# An antibody Fv against a MORN repeat protein

The target is a MORN repeat variant from Streptomycetaceae: MTRVNVDDPELDAELDQSVTYQGRLFTGETYEENPRTRVVVAETTYRDGLEDGPTRGWYPDGEIEFEGTVERGLPKGVWRSWHRNGRLAEEKEFGGRQGGVVALRRWSEDGELVEERTFGD

The starting antibody Fv is: VH: EVQLVESGGGLVQPKGSLKLSCAASGFKFGKFVMNWVRQAPGKGLEWVARIGSKSKNYATYYADSVKDRFTISRDDSQSMLYLQMNNLKTEDTAMYYCVRDPLFFSLGPSESRSMYWGQGTLVTVSA VL: DIQMTQSTSSLSASLGDRVTISCRASQDISNLLNWYQQKPDGTVKVLIYYASLLYSGVPSRFSGSGSGTDYSLTISNLEQEDIATYFCQQINSVSRTFGGGTKLEIK

Folding the sequences together gives this model.
């Protein structure tokens, strides 16, 4: 799988926001580095110019910040994010073909559940 | 850290001219498409002008309300965006914002995939 | 230029309400539309891109819908922090025009 730094001069976005590499619709991964530490802070997967597949992000110290999956530009499944201290911060579940949020849970930095909702109506 | 700092605003008489600047830092300026957006006091947002990156051949675009009076330009070596405003009218009175488009729109947080707005510089056109 | 119309300039609602803000384009923009929130202090955030895609970090109570010329932003459970002015913007053409805005206030 082609893996390209987001700063690569051959990587570009079109007016319709499709992503190209060397003038062709991009299939592969992009990664972004923190400019000071050079730690990878984000990875994104593309297929035929649209976000499609796993996506992840990290705090500058390398701890996971978020992860989820995208299907043709829409979030899919359960997306998770974490506080800087490594504790789970949010779970957000997206409906299949509807693409909307169907469930949400949030936790404080101390691990207390502070919000829990279901959607669908 | 991404920063966009506008300057050059002030009081100017109708038919006058003014040049706005936006100093960019914390990112690779030359890769990003840049915009000017304004907001007249008590009014909504109005897109003013857009300039492409080198890969877009620095193509420029203008709102009808400012076409032929305003010129957007950039200096990638100095990470500067400019707006030359000529033949100013009272309706050009507004806060002018420097706005960076994201490199790519994305669902995950990322500096390069975020839109950034400056704090604005006020232009007042008054007799 | 493509004209963007938000027919409601001001809207009052109660906490917990479901609120819908409309935006109409003068021609088909193929879902190439963003929604923005401007807080009372003037700061602007992107909420929605491509008509329905939530920007990262935006609360799930926000959603976008529509197609063709007619689009809407929905807030499903209004909170105090949602006091703001909401703008649509078409990105279908290089002239990135905004709607006139809808100011949302809590009763």
């Amino acid at each position: 799988m082609t893996r390209v730094n987001v700063d690569d001069p051959e990587l570009d976005a079109e007016l319709d926001q499709s992503v190209t590499y060397q003038g062709r619709l991009f299939t592969g991964e992009t990664y972004e580095e923190n400019p000071r530490t050079r730690v990878v802070v984000a990875e994104t997967t593309y297929r035929d110019g649209l976000e499609d597949g796993p996506t992840r992000g990290w705090y500058p110290d390398g701890e996971i910040e978020f992860e989820g999956t995208v299907e043709r530009g829409l979030p899919k499944g359960v997306w998770r994010s974490w506080h800087r201290n490594g504790r789970l911060a949010e779970e957000k579940e997206f409906g299949g073909r509807q693409g909307g949020v169907v469930a949400l849970r949030r936790w404080s930095e101390d691990g207390e559940l502070v919000e829990e909702r279901t959607f669908g109506d | 850290e991404v920063q966009l700092v506008e300057s050059g605003g002030g009081l100017v008489q109708p038919k006058g001219s003014l040049k706005l600047s936006c100093a960019a830092s914390g990112f690779k300026f030359g890769k990003f498409v840049m915009n000017w957006v304004r907001q007249a006091p008590g009014k909504g947002l109005e897109w003013v002008a857009r300039i492409g990156s080198k890969s877009k051949n620095y193509a420029t675009y203008y709102a009808d309300s400012v076409k032929d009076r305003f010129t957007i330009s950039r200096d990638d070596s100095q990470s500067m965006l400019y707006l030359q405003m000529n033949n100013l009218k009272t309706e050009d009175t507004a806060m002018y914002y420097c706005v960076r488009d994201p490199l790519f729109f994305s669902l995950g947080p990322s500096e390069s995939r975020s839109m950034y707005w400056g704090q604005g510089t006020l232009v007042t056109v008054s007799a | 230029d493509i004209q963007m119309t938000q027919s409601t300039s001001s809207l009052s609602a109660s906490l917990g309400d479901r609120v819908t803000i409309s935006c109409r384009a003068s021609q088909d923009i193929s879902n190439l539309l963003n929604w923005y929130q401007q807080k009372p202090d003037g700061t602007v955030k992107v909420l929605i891109y491509y008509a329905s895609l939530l920007y990262s970090g935006v609360p799930s109570r926000f959603s976008g819908s529509g197609s063709g010329t007619d689009y809407s932003l929905t807030i499903s459970n209004l909170e105090q922090e949602d006091i703001a002015t909401y703008f649509c913007q078409q990105i279908n053409s290089v002239s990135r025009t905004f709607g006139g805005g809808t100011k949302l206030e809590i009763k």

Antibody residues are prefixed H: or L: and numbered sequentially along each chain, while target residues have no prefix. Every structure and binding outcome here is a computer prediction, not a measurement.

The site spans the target's strands and adjoining loops. Initially, CDR-H1 and CDR-H2 meet acidic D7 and D12. CDR-H3 runs from a nonpolar patch around V6 and V19, past polar E32 and E51, to another around F66 and W79. The light chain reaches L15, Q17 and L74. Each variant is compared with the baseline, the best design up to that point.

## CDR-L2 and CDR-H1

Q: What does L:L53I do, where the leucine rests against target L74?

A: Predicted binding is essentially unchanged. Isoleucine keeps the contact, suggesting that either branching pattern suits this loop. The baseline retains leucine.

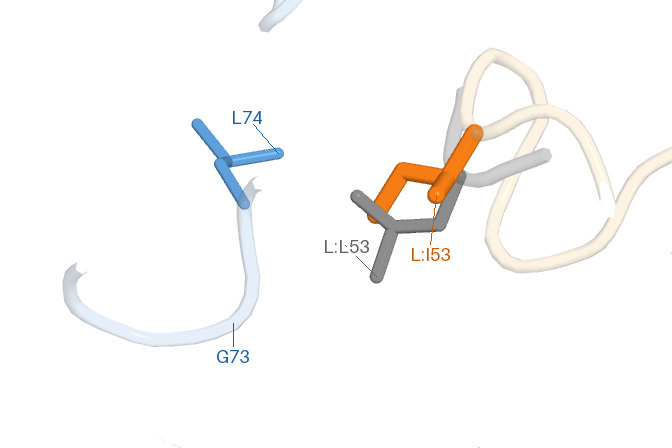
L:L53I beside G73 and L74, with the old side chain gray, the new one orange and target residues blue. Here and below, any dashes link polar atoms that lie close in one sampled model; the discussion ignores those that don't recur across predictions.

Q: H:K31 lies against D7 and hydrogen-bonds to the D8 backbone. How does H:K31Y fare?

A: Predicted affinity is lower, so lysine stays. Tyrosine still touches D7 but loses the hydrogen bond. A flexible, positive side chain probably suits this acidic loop better.

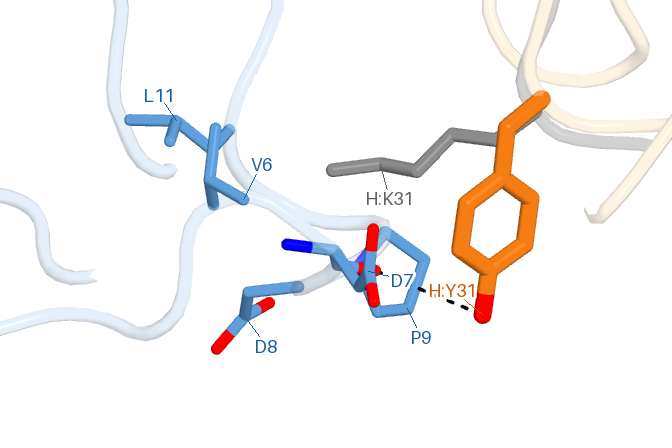
H:K31Y near V6, D7, D8 and L11.

## CDR-H3 across the strands

Q: H:L107 sits against V70, P75 and W79. What follows from H:L107P?

A: The modelled interaction gets stronger, and this variant becomes the baseline. Proline touches P75 and W79 but not V70. Elsewhere, H:K56 gains a salt bridge to E14 and H:R113 settles against T44. Proline restricts the backbone and may hold the loop in a favorable shape.

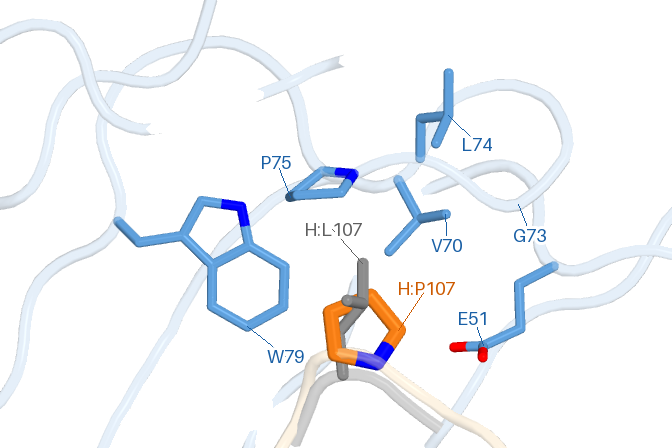
H:L107P with V70, P75 and W79.

Q: What about H:F105A, where phenylalanine lies against Q17 and hydrogen-bonds to it through the backbone?

A: This substitution is expected to hurt and is dropped. Alanine still reaches Q17, without the hydrogen bond. A methyl group may offer too little contact surface.

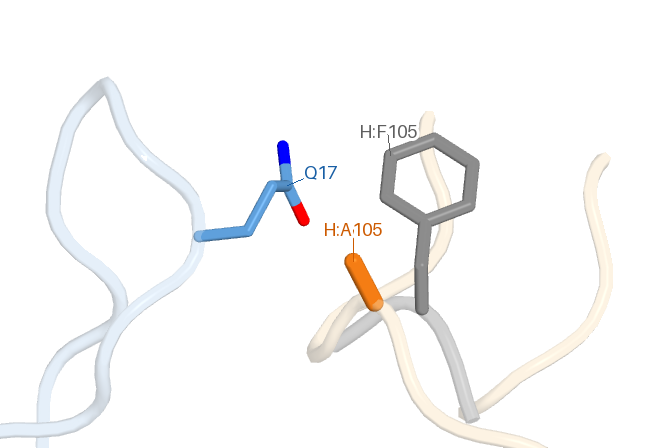
H:F105A next to Q17.

Q: H:R113 contacts T44, hydrogen-bonds to T44 and Y46, and forms a salt bridge with E51. What happens with H:R113L?

A: Predicted binding is sharply reduced, and arginine remains. Leucine finds no lasting contact, and the backbone hydrogen bond from H:S112 to E32 also disappears. This polar patch appears to need arginine's reach, charge and hydrogen-bond donors.

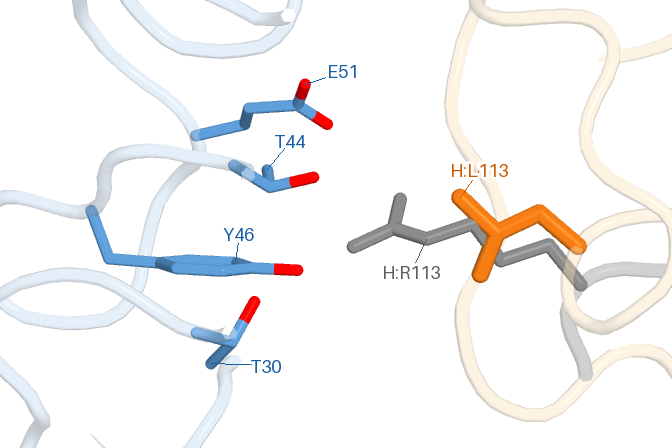
H:R113L among T30, T44, Y46 and E51.

Q: Returning to the phenylalanine against Q17, how does H:F105I compare?

A: It is superior by the score and joins the baseline. Isoleucine touches L15 as well as Q17, while H:P107 reaches V70 and L:I91 meets L15. Like alanine, it loses the backbone hydrogen bond, so that bond seems dispensable. Nonpolar bulk, even without a ring, probably matters more.

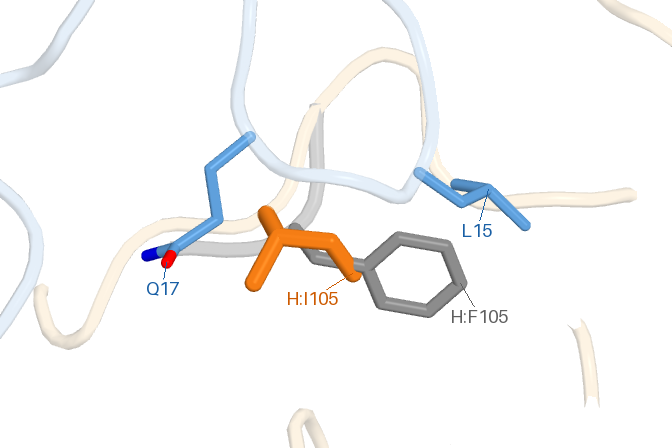
H:F105I beside L15 and Q17.

Q: H:G108 only grazes F66 and W79. What is the effect of H:G108I?

A: Predicted affinity is higher, and the substitution is carried forward. Isoleucine nestles against T44, E51, T55, F66 and V70, apparently filling space that glycine leaves empty. H:R113 gains a salt bridge to E32 and trades its T44 hydrogen bond for one to Y46, although H:I105 loses L15.

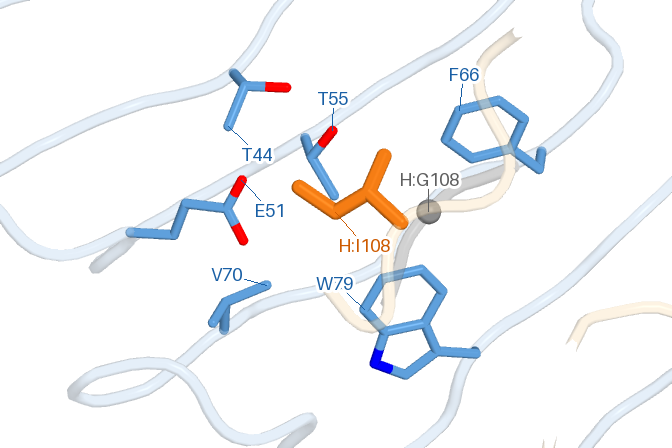
H:G108I surrounded by T44, E51, T55, F66 and V70.

## CDR-L3 and CDR-L1

Q: L:N92 has no persistent contact with the target. Does L:N92Y matter?

A: The variant is about level by the score and is set aside. Tyrosine makes no stable contact either, probably because the target is out of reach. New contacts elsewhere, with D8 and R117, bring no clear benefit.

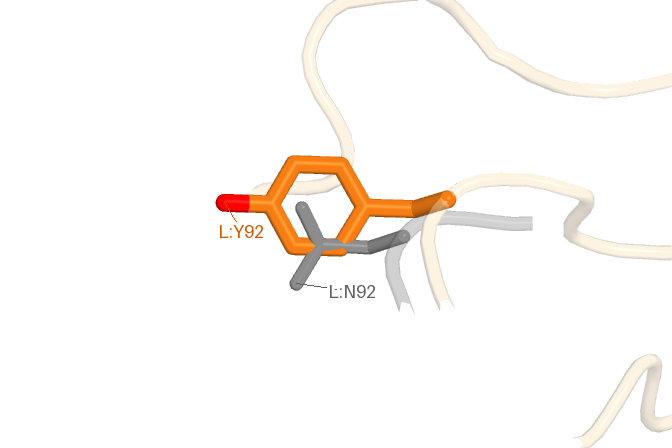
L:N92Y, with no target residue near enough to be drawn.

Q: How does L:L32N behave, given that the leucine leans on Q17?

A: Predicted affinity hardly moves, and leucine stays. Asparagine hydrogen-bonds to Q17, so a polar contact seems to replace a nonpolar one at about equal value.

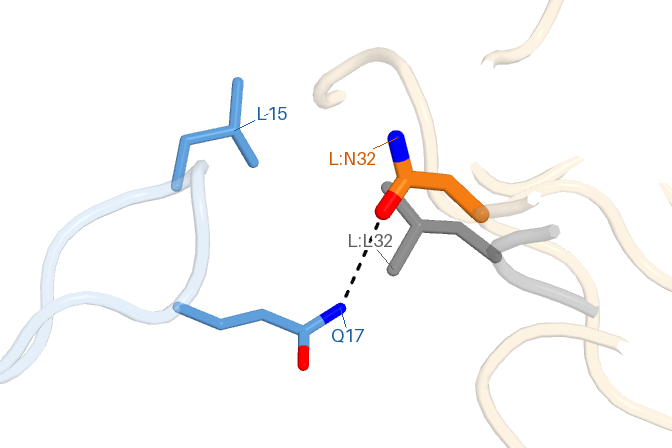
L:L32N near L15 and Q17.

## Along CDR-H3 again

Q: H:P109 rests on F66. What does H:P109L bring?

A: The modelled interaction gets much weaker, so the baseline stands. Leucine holds no consistent contact and the binding pose shifts, with H:P107 leaving P75 and H:L103 leaving V6. Proline may be shaping the loop as well as touching F66.

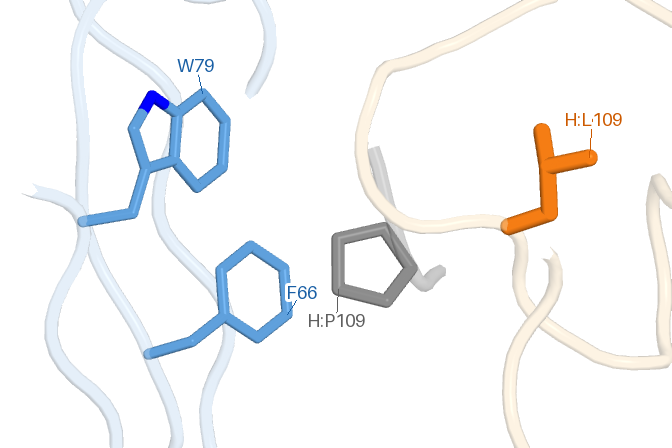
H:P109L beside F66 and W79.

Q: H:E111 sits close to E32, another negative charge. What comes of H:E111R?

A: Predicted affinity is far lower, and glutamate is retained. Arginine merely brushes E32, while H:R113 loses its salt bridge to that residue and H:S112 fits against it less closely. Reversing the charge may disturb neighbors that already engage E32.

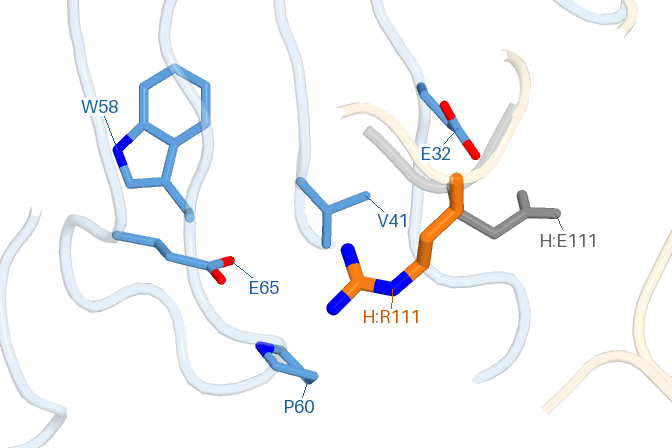
H:E111R with E32, V41, W58 and E65.

Q: Back at the proline on F66, what does H:P109E do?

A: It is inferior by the score and is not adopted. Glutamate makes no lasting contact, and H:I108 loses E51 and V70 while gaining W79. Again, the loop probably sits differently without proline's constraint.

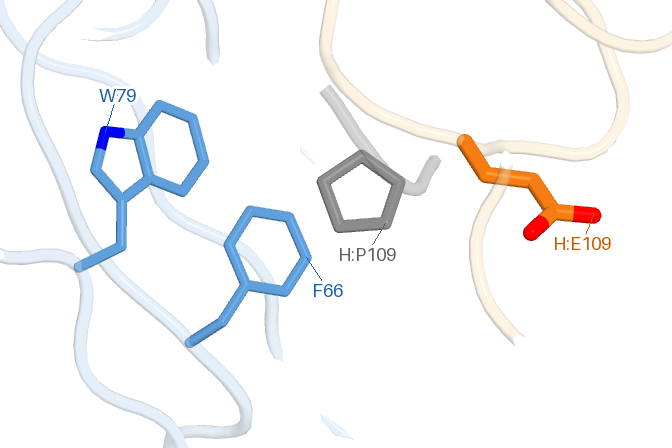
H:P109E near F66 and W79.

Q: And H:P109F, which puts an aromatic ring at that same contact with F66?

A: Predicted binding is greatly reduced, so proline stays. Phenylalanine reaches both F66 and W79, but H:I108 loses T44 and E51. With leucine and glutamate also falling short, backbone shape appears more important here than added contact.

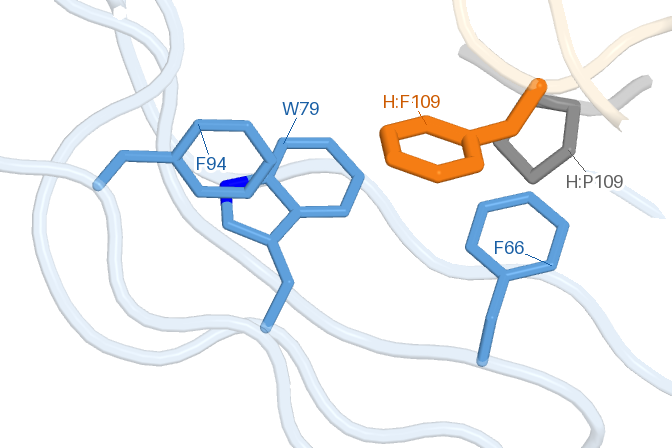
H:P109F with F66, W79 and F94.

Q: H:P107 now touches V70 and P75. What if H:P107L restores the original leucine?

A: The reversal is expected to hurt badly and is discarded. Leucine touches V70, P75 and W79 and adds a backbone hydrogen bond to E51, yet H:I108 loses E51 and V70. Proline again comes out ahead, plausibly by positioning the surrounding loop.

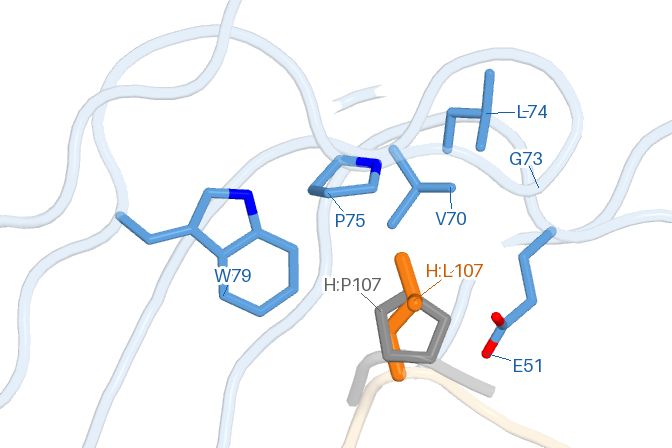
H:P107L with E51, V70, P75 and W79.

Q: H:F104 fits against V6, L11, A13 and V19. How does H:F104L fare?

A: The modelled interaction is far weaker, and phenylalanine remains. Leucine keeps V6 and V19 but misses L11 and A13, and contacts farther along CDR-H3 loosen. The broad ring probably fills this nonpolar patch in a way leucine cannot.

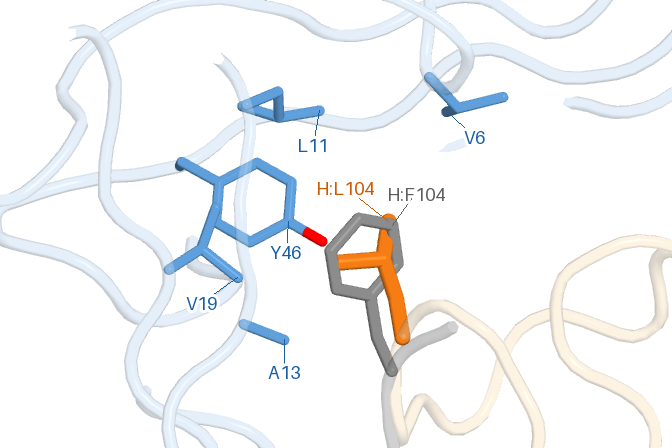
H:F104L among V6, L11, A13 and V19.

## CDR-L2 and CDR-L3

Q: L:S52 hydrogen-bonds to the Q98 backbone. What does L:S52N change?

A: Predicted binding stays about the same, and serine is kept. Asparagine only skims Q98, while L:S76 gains a hydrogen bond to R117. The Q98 bond either contributes little or its loss is offset.

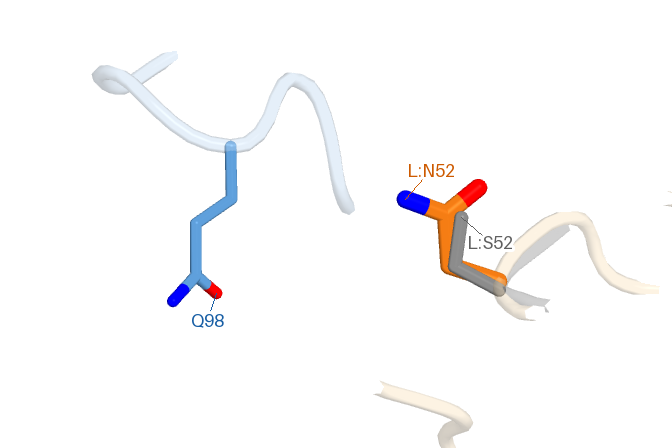
L:S52N next to Q98.

Q: L:R96 makes only glancing contact with L15. What is the result of L:R96P?

A: Predicted affinity is similar, leaving the baseline as it is. Proline has no regular contact with the target, which suggests that arginine adds little to this interface.

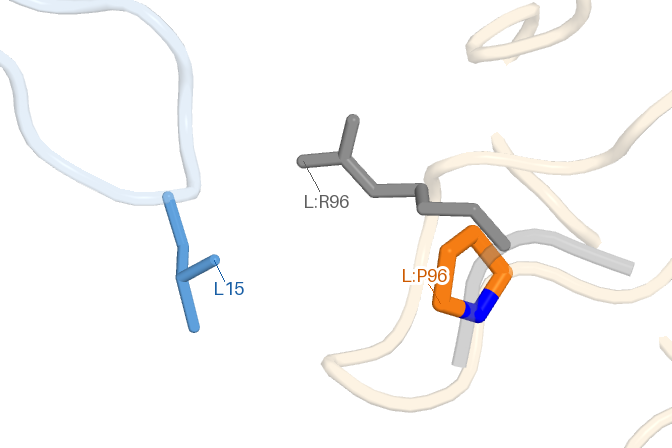
L:R96P near L15.

## The resulting complex

The best design overall carries H:F105I/H:L107P/H:G108I, all in CDR-H3. Its predicted binding is much improved over the start, and its interface is modelled with confidence.

Its sequence is: VH: EVQLVESGGGLVQPKGSLKLSCAASGFKFGKFVMNWVRQAPGKGLEWVARIGSKSKNYATYYADSVKDRFTISRDDSQSMLYLQMNNLKTEDTAMYYCVRDPLFISPIPSESRSMYWGQGTLVTVSA VL: DIQMTQSTSSLSASLGDRVTISCRASQDISNLLNWYQQKPDGTVKVLIYYASLLYSGVPSRFSGSGSGTDYSLTISNLEQEDIATYFCQQINSVSRTFGGGTKLEIK

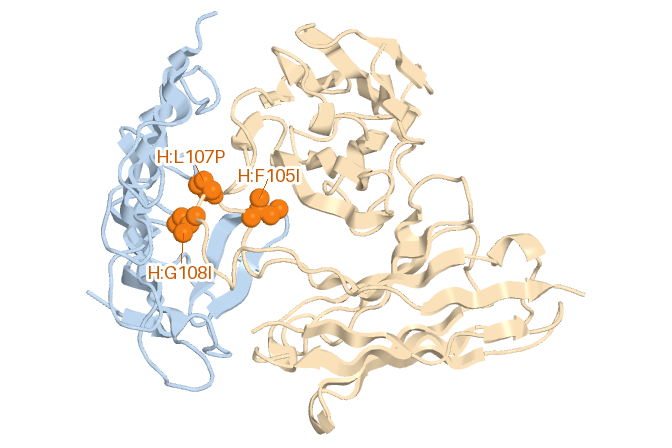
The whole final complex, with the target pale blue, the binder pale orange and side chains that differ from the start as orange spheres.

## What this target wants from a binder

The predictions favor a CDR-H3 that combines close nonpolar fit with a constrained backbone. They point to a broad aromatic ring at H:104 for V6, L11, A13 and V19, and a branched nonpolar side chain at H:105 beside Q17. Isoleucine at H:108 fills the space around T44, T55, F66 and V70, best flanked by prolines at H:107 and H:109.

For the target's acidic surfaces, the predictions favor arginine at H:113, reaching E32, E51 and nearby hydroxyl groups, and lysine at H:31 by the D7 loop. H:S106, H:S110 and H:S112 hydrogen-bond to E51 or E32, and H:S55 and H:K56 engage D12, though none of these is varied here. The light-chain substitutions tried make little predicted difference.

The changes to avoid, by these predictions, are replacing either proline, shrinking H:F104, cutting H:105 down to alanine, and trading H:K31 or H:R113 for an uncharged, hydrophobic side chain. The models also favor keeping glutamate over arginine at H:111, despite the like charge of E32. Within this loop, a substitution that looks attractive locally can cost its neighbors their contacts.